Notes on a nanobody for a DUF86 domain-containing protein

The problem at this site is mixed chemistry on a small surface. The target is a DUF86 domain-containing protein from Armatimonadota, and the face considered here is mostly helical. Greasy side chains sit among several acidic ones, with an arginine nearby and a short loop at the edge. A binder has to cover the greasy part without stranding its own charges, and it has to live with the acids. The binder is a nanobody, numbered sequentially along the chain. Both the structures and the outcomes below are computed, not measured: they are what a structure prediction model expects, and real binding may differ.

Target sequence: MRPETAAALFDMSRAAERIAEVMYGVTLEGFRSQWIIQSAVERQFEILGEALVRVREFERPIYERIPDAAKIIGLRNIIIHGYDSVDPAILWAIVEDRLGELRALLEALLEEARKQGL
Starting nanobody: QVQLVESGGGLVQAGGSLRLSCAASGRTFSTIVMGWFRQAPGKERESVAAILWDGGRTHYADSVKGRFTISRDNSKNTVYLQMNSLKPEDTAVYYCAAGTSVRGREEEDYAYWGQGTQVTVSS

Predicted complex (target, then binder):
């Protein structure tokens, strides 16, 4: 694994941790009503998408092991270009349904990096 | 599939301490929240404590706040419940649980359950 890939994976792991921390105990109704939480989550998805673009650039085979990568990059593009906010239900659904699997994969990939001295 | 095995229960005098452990195996890293529940005889199972996988957020029932501490060690896939200043009212079967929801507040938010370990606090 290249050092640049490991750094991007670490940035992704940190962003995923922050999403979970901000969303802890939050229901869909709570999320819909709290623009500050929505903004924080959007920022972390932007960071995730930026890091995934770097992983794709530096190490395509690792990028292809991340099943939601294209979806997250697409979300990041909507966030940075949109006058319309991302629907909170879409953000909430990604967190509720996919964050656990993403976390599991990132931990596995970062363990691989650590075994290589990165 | 996640399997959870509790240990560390037993008999202890009021005012004493116990440390419960929950060893997780299987696809453990897909879980977001780990928690402890307890059920006293004739009562409903209640939440005791919960922790995010990164350790950054915790939650405690009011009845245990300040006395119990939840922690985790990801290198061992293990969650701990340190129970200090134990009272006879803490007597229950303690269950470890794991879930994929960030909510982590209700029993329904947890998909995987251990078999339970008995804690008995004598006066």

On the target, Ala16, Ala20, Met23, Trp92, Val95, Leu99 and Ala104 supply the greasy surface. Glu17, Glu21, Glu96, Glu101 and Glu107 supply negative charge, and Arg103 is the positive exception. Tyr24, Gly25, Val26 and Thr27 form the loop. The starting design is the first incumbent, and the model does not settle on a placement for it.

1. The first mutation is T31Y, in CDR1. The likely effect of T31Y is that binding gets weaker, by prediction. Neither the threonine nor the tyrosine has a trustworthy placement against the target, so no contacts explain the result. The incumbent stays.

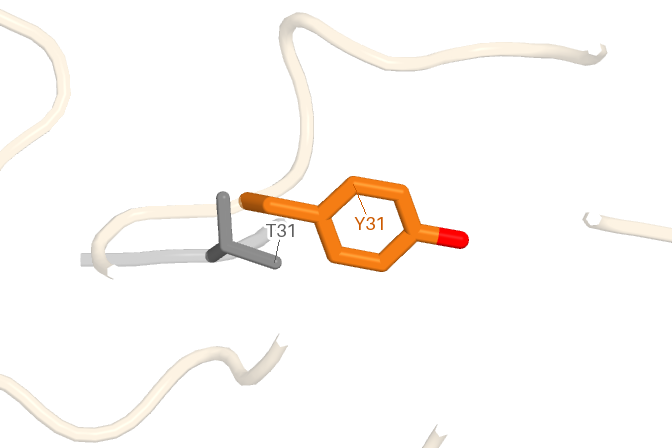
Close-up of T31Y, with the old side chain in gray, the new one in orange and the target's residues in blue; no target residue is close enough to be drawn. In every panel, a dashed line is a polar contact in that particular model; the discussion ignores those that don't recur across predictions.

2. The next design carries R103Y, in CDR3, trading a long positive side chain for an aromatic ring. If I had to sum up R103Y in a word, it'd be worse, as modelled. Again no reliable interface appears before or after, and the cause stays open. The starting design remains the incumbent.

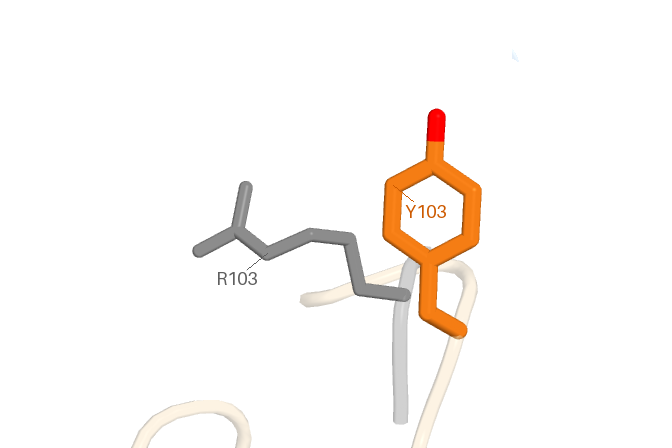
Close-up of R103Y, with the old binder laid onto the new pose; no target residue is close enough to be drawn.

3. This design carries T100K, also in CDR3, replacing a small polar side chain with a long positive one. Now, when it comes to T100K, predicted binding to the target gets worse. Lysine could in principle suit an acidic surface, but the model finds no dependable placement for either version, so the contacts cannot say why it fails to help. The incumbent is unchanged.

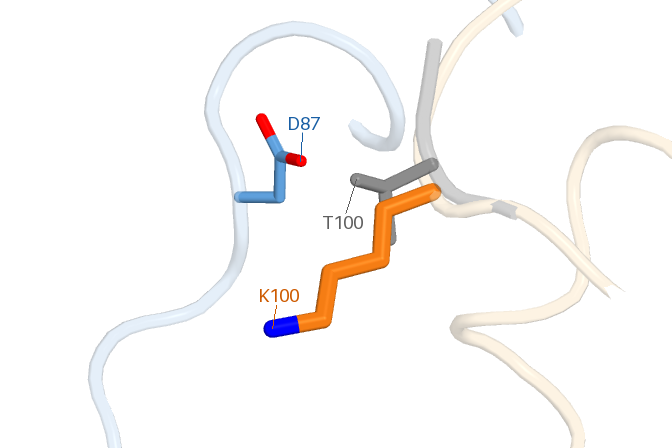
Close-up of T100K, with the old binder laid onto the new pose and the target's Asp87 drawn.

4. Here the mutation is T58D, in CDR2, which adds a negative charge. The model suggests that T58D leaves affinity for the target lower than before. An extra acid may be unwelcome near so many glutamates, but that is only a guess, since neither version is placed with confidence. The incumbent stays.

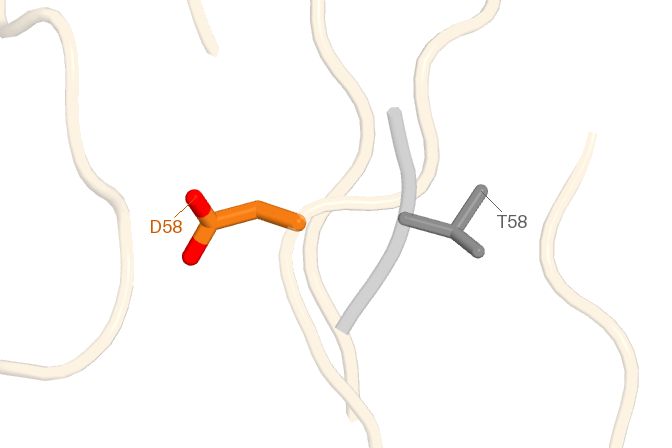
Close-up of T58D, with the old binder laid onto the new pose; no target residue is close enough to be drawn.

5. The mutation is F29L, in CDR1, exchanging an aromatic ring for a smaller greasy side chain. The likely effect of F29L is that binding gets stronger, by prediction. The model now offers an interface where it had none: the backbone of Leu29 hydrogen-bonds to the target's Arg103, and its side chain rests against Ala104 and Glu107. The smaller leucine may simply fit better here, though with no earlier pose to compare, that is an inference. This design becomes the incumbent.

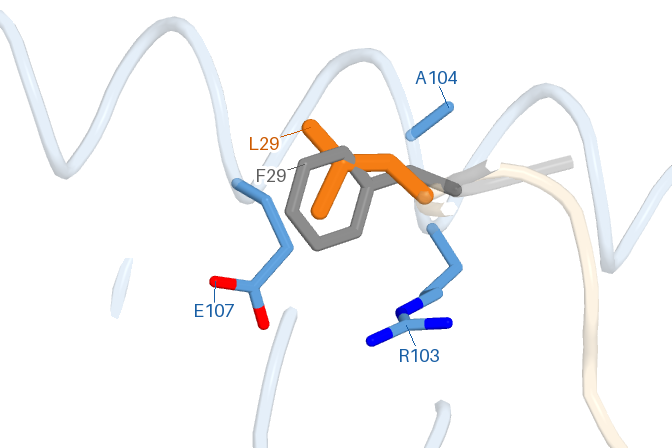
Close-up of F29L, with the target's Arg103, Ala104 and Glu107 drawn.

6. The mutation is S101G, in CDR3, which removes a hydroxyl-bearing side chain. If I had to sum up S101G in a word, it'd be worse, and the predicted loss is large. In the incumbent, Ser101 hydrogen-bonds to the target's Glu96. Glycine has no side chain to do that, which probably contributes, and the model no longer finds a convincing placement. The F29L design stays the incumbent.

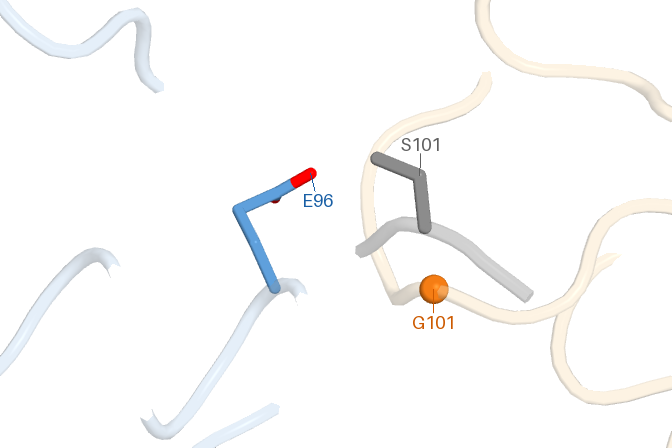
Close-up of S101G, with the variant laid onto the earlier design's pose and the target's Glu96 drawn.

7. T31Y returns, this time on a binder that already has Leu29. Now, when it comes to T31Y, predicted binding to the target gets far better. Residue 31 itself reports the same contact before and after, a backbone hydrogen bond to the target's Arg103. The differences lie elsewhere. The binder's Trp53 gains contact with Ala16 and a hydrogen bond to Glu107, and Val102 gains Trp92. In exchange, Leu29 loses Ala104, Val102 loses Val95, and the binder's Arg103 loses Trp92. The tyrosine may favor a slightly shifted pose, but its own contacts don't show how. This design is the new incumbent.

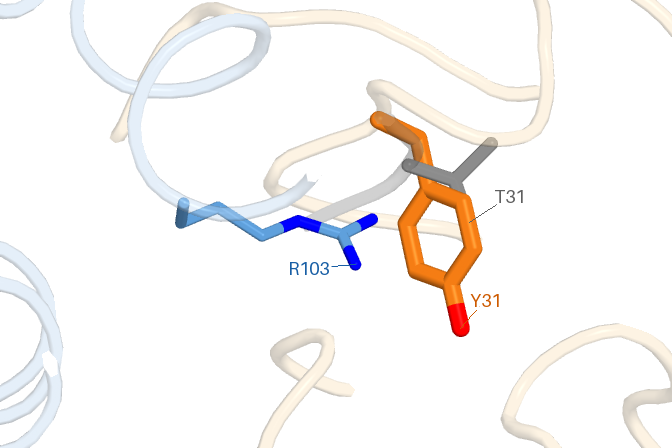
Close-up of T31Y on the Leu29 design, with the target's Arg103 drawn.

8. The same position is changed again, by Y31D. The model suggests that Y31D leaves affinity for the target far lower than before. Tyr31 holds the target's Arg103 through its backbone, and with aspartate the modelled interface is lost. An acid near an arginine might look attractive, yet it doesn't rescue the design; losing the large aromatic side chain is a plausible reason. The incumbent keeps Tyr31.

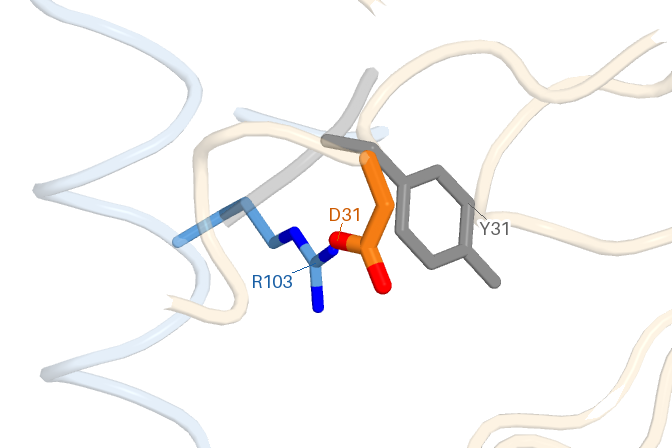
Close-up of Y31D, with the variant laid onto the earlier design's pose and the target's Arg103 drawn.

9. The mutation is S30R, next door in CDR1. The likely effect of S30R is that binding gets much weaker, by prediction. Ser30 is small and lies against the target's Glu101. Arginine has the right charge for that glutamate, but no confident interface survives, so its bulk may cost more than its charge returns. The incumbent stays.

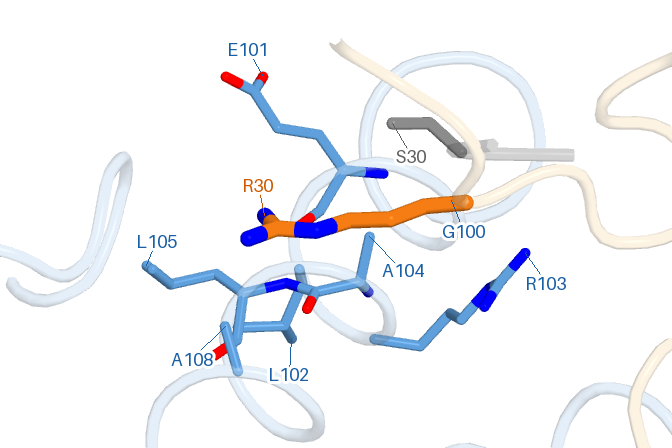
Close-up of S30R, with the variant laid onto the earlier design's pose and target residues including Glu101, Arg103 and Ala104 drawn.

10. The mutation is R103L, in CDR3. If I had to sum up R103L in a word, it'd be worse, with a large predicted drop. The binder's Arg103 pairs backbone to backbone with the target's Gly25 and also lies against Gly25 and Thr27. Leucine is shorter and uncharged, and the placement falls apart. Loss of the arginine's length or charge is the likely reason, and the contacts don't separate the two. The incumbent keeps Arg103.

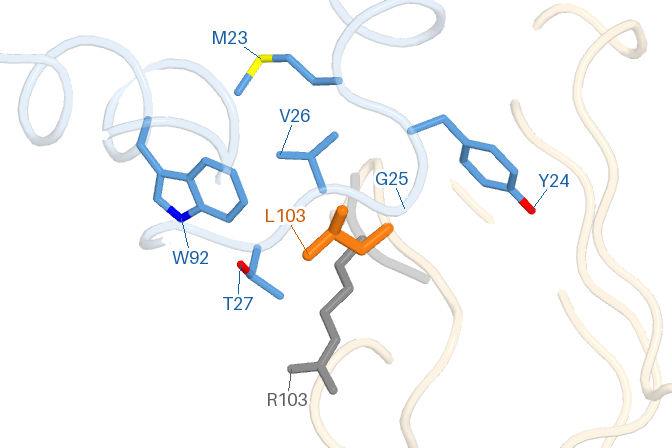
Close-up of R103L, with the variant laid onto the earlier design's pose and target residues including Tyr24, Gly25 and Thr27 drawn.

11. The mutation is H59L, in CDR2. Now, when it comes to H59L, predicted binding to the target gets much worse. His59 sits against the target's Tyr24, ring near ring. Leucine is greasy but not aromatic or polar, and the model loses the interface with it; this spot probably needs something of histidine's character. The incumbent is unchanged.

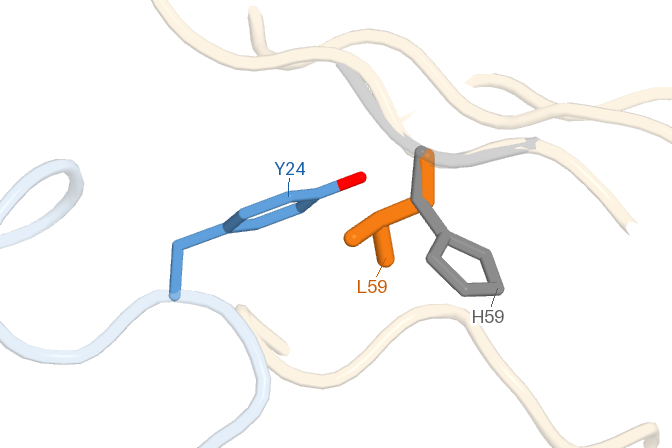
Close-up of H59L, with the variant laid onto the earlier design's pose and the target's Tyr24 drawn.

12. The mutation is I32A, in CDR1, cutting a greasy side chain short. The model suggests that I32A leaves affinity for the target far lower than before. Ile32 covers the target's Leu99 and Gly100. Alanine is also apolar but much smaller, so lost greasy contact is the natural inference. The incumbent keeps Ile32.

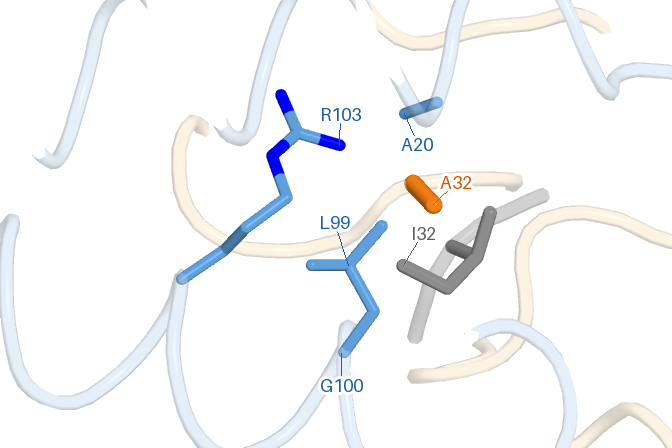
Close-up of I32A, with the target's Ala20, Leu99, Gly100 and Arg103 drawn.

13. The mutation is V102F, in CDR3, enlarging a greasy side chain. The likely effect of V102F is that binding gets much weaker, by prediction. Val102 touches the target's Ala20, Met23 and Trp92, while its backbone hydrogen-bonds to Glu96 and to the backbone of Gly25. Phenylalanine is just as greasy, so size is the likelier fault: a bigger ring may not fit in so crowded a place. The incumbent stays.

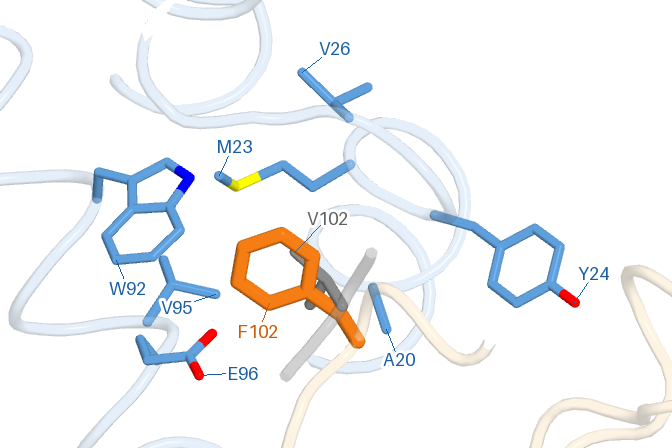
Close-up of V102F, with target residues including Ala20, Met23, Trp92 and Glu96 drawn.

14. The mutation is L52E, in CDR2, turning a greasy side chain into an acid. If I had to sum up L52E in a word, it'd be worse, and the model expects a large loss. Leu52 lies against the target's Ala20, Glu21 and Tyr24. Glutamate gives up greasy contact and brings a negative charge close to Glu21, which probably repels it. The incumbent keeps Leu52.

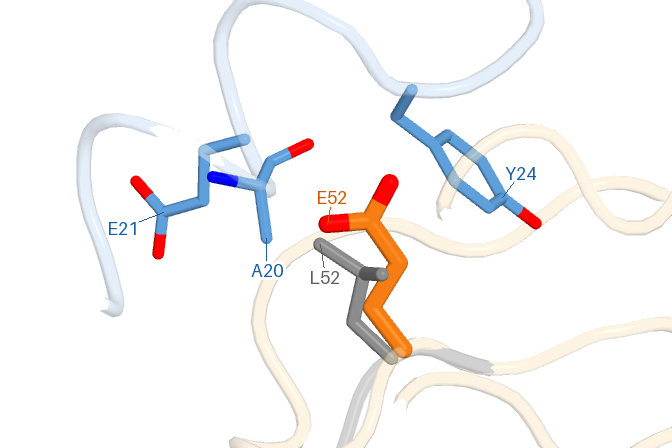
Close-up of L52E, with the variant laid onto the earlier design's pose and the target's Ala20, Glu21 and Tyr24 drawn.

15. The mutation is D54N, in CDR2, which removes a negative charge and barely changes the size. Now, when it comes to D54N, predicted binding to the target gets better. Asp54 sits close to the target's Glu17 and Glu21, like charge facing like charge. Asn54 still touches Glu17 and now hydrogen-bonds to Glu21, while Trp53 gives up its contact with Ala16. Relief from repulsion is the likely reason. This design becomes the incumbent.

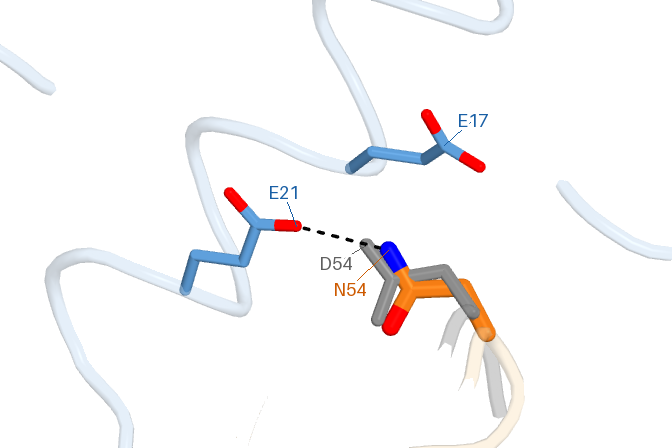
Close-up of D54N, with the target's Glu17 and Glu21 drawn.

The best design overall is this last one, carrying F29L, T31Y and D54N. It is predicted to bind far better than the starting nanobody, through an interface the model places with confidence.

Final nanobody: QVQLVESGGGLVQAGGSLRLSCAASGRTLSYIVMGWFRQAPGKERESVAAILWNGGRTHYADSVKGRFTISRDNSKNTVYLQMNSLKPEDTAVYYCAAGTSVRGREEEDYAYWGQGTQVTVSS

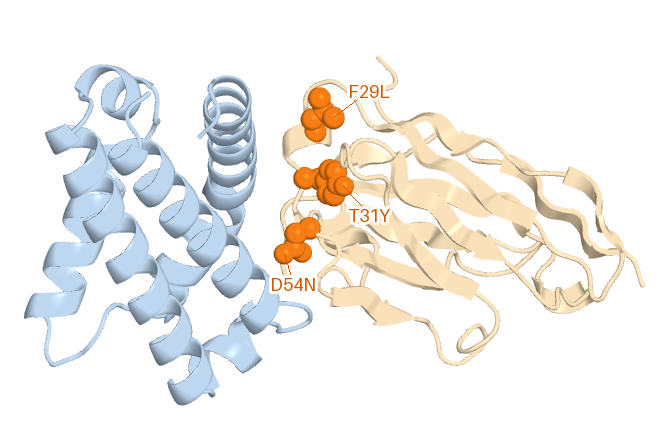
The whole final complex, with the target in pale blue, the binder in pale orange and the side chains that differ from the start as orange spheres.

What does this target want from a binder? The predictions favor small or medium greasy side chains over its apolar surface. Ile32 covers Leu99 and Gly100, Leu52 covers Ala20 and Tyr24, and Val102 meets Met23 and Trp92. Trimming the first, charging the second or enlarging the third is predicted to be costly.

Near the glutamates, the predictions favor neutral polar groups. Ser101 hydrogen-bonds to Glu96, and Asn54 does better than aspartate beside Glu17 and Glu21. Positive charge is no general cure: arginine at position 30 is predicted to do badly, and so is lysine at 100, though that one was tried only on the unplaced starting design.

At the loop, the predictions favor keeping Arg103 beside Gly25, Val26 and Thr27, since neither tyrosine nor leucine replaces it well, and keeping His59 against Tyr24. Arg57 and Arg105 also touch Tyr24, and Trp53 reaches Glu107, but none of these three has been varied.

In CDR1, leucine is favored at 29. Tyrosine at 31 is favored only once Leu29 is present; on the starting design it is predicted to hurt, so its value seems to depend on its surroundings. Above all, the predictions advise against adding acids: aspartate at 31 or 58 and glutamate at 52 all come out worse, although the contacts explain only the last with any clarity.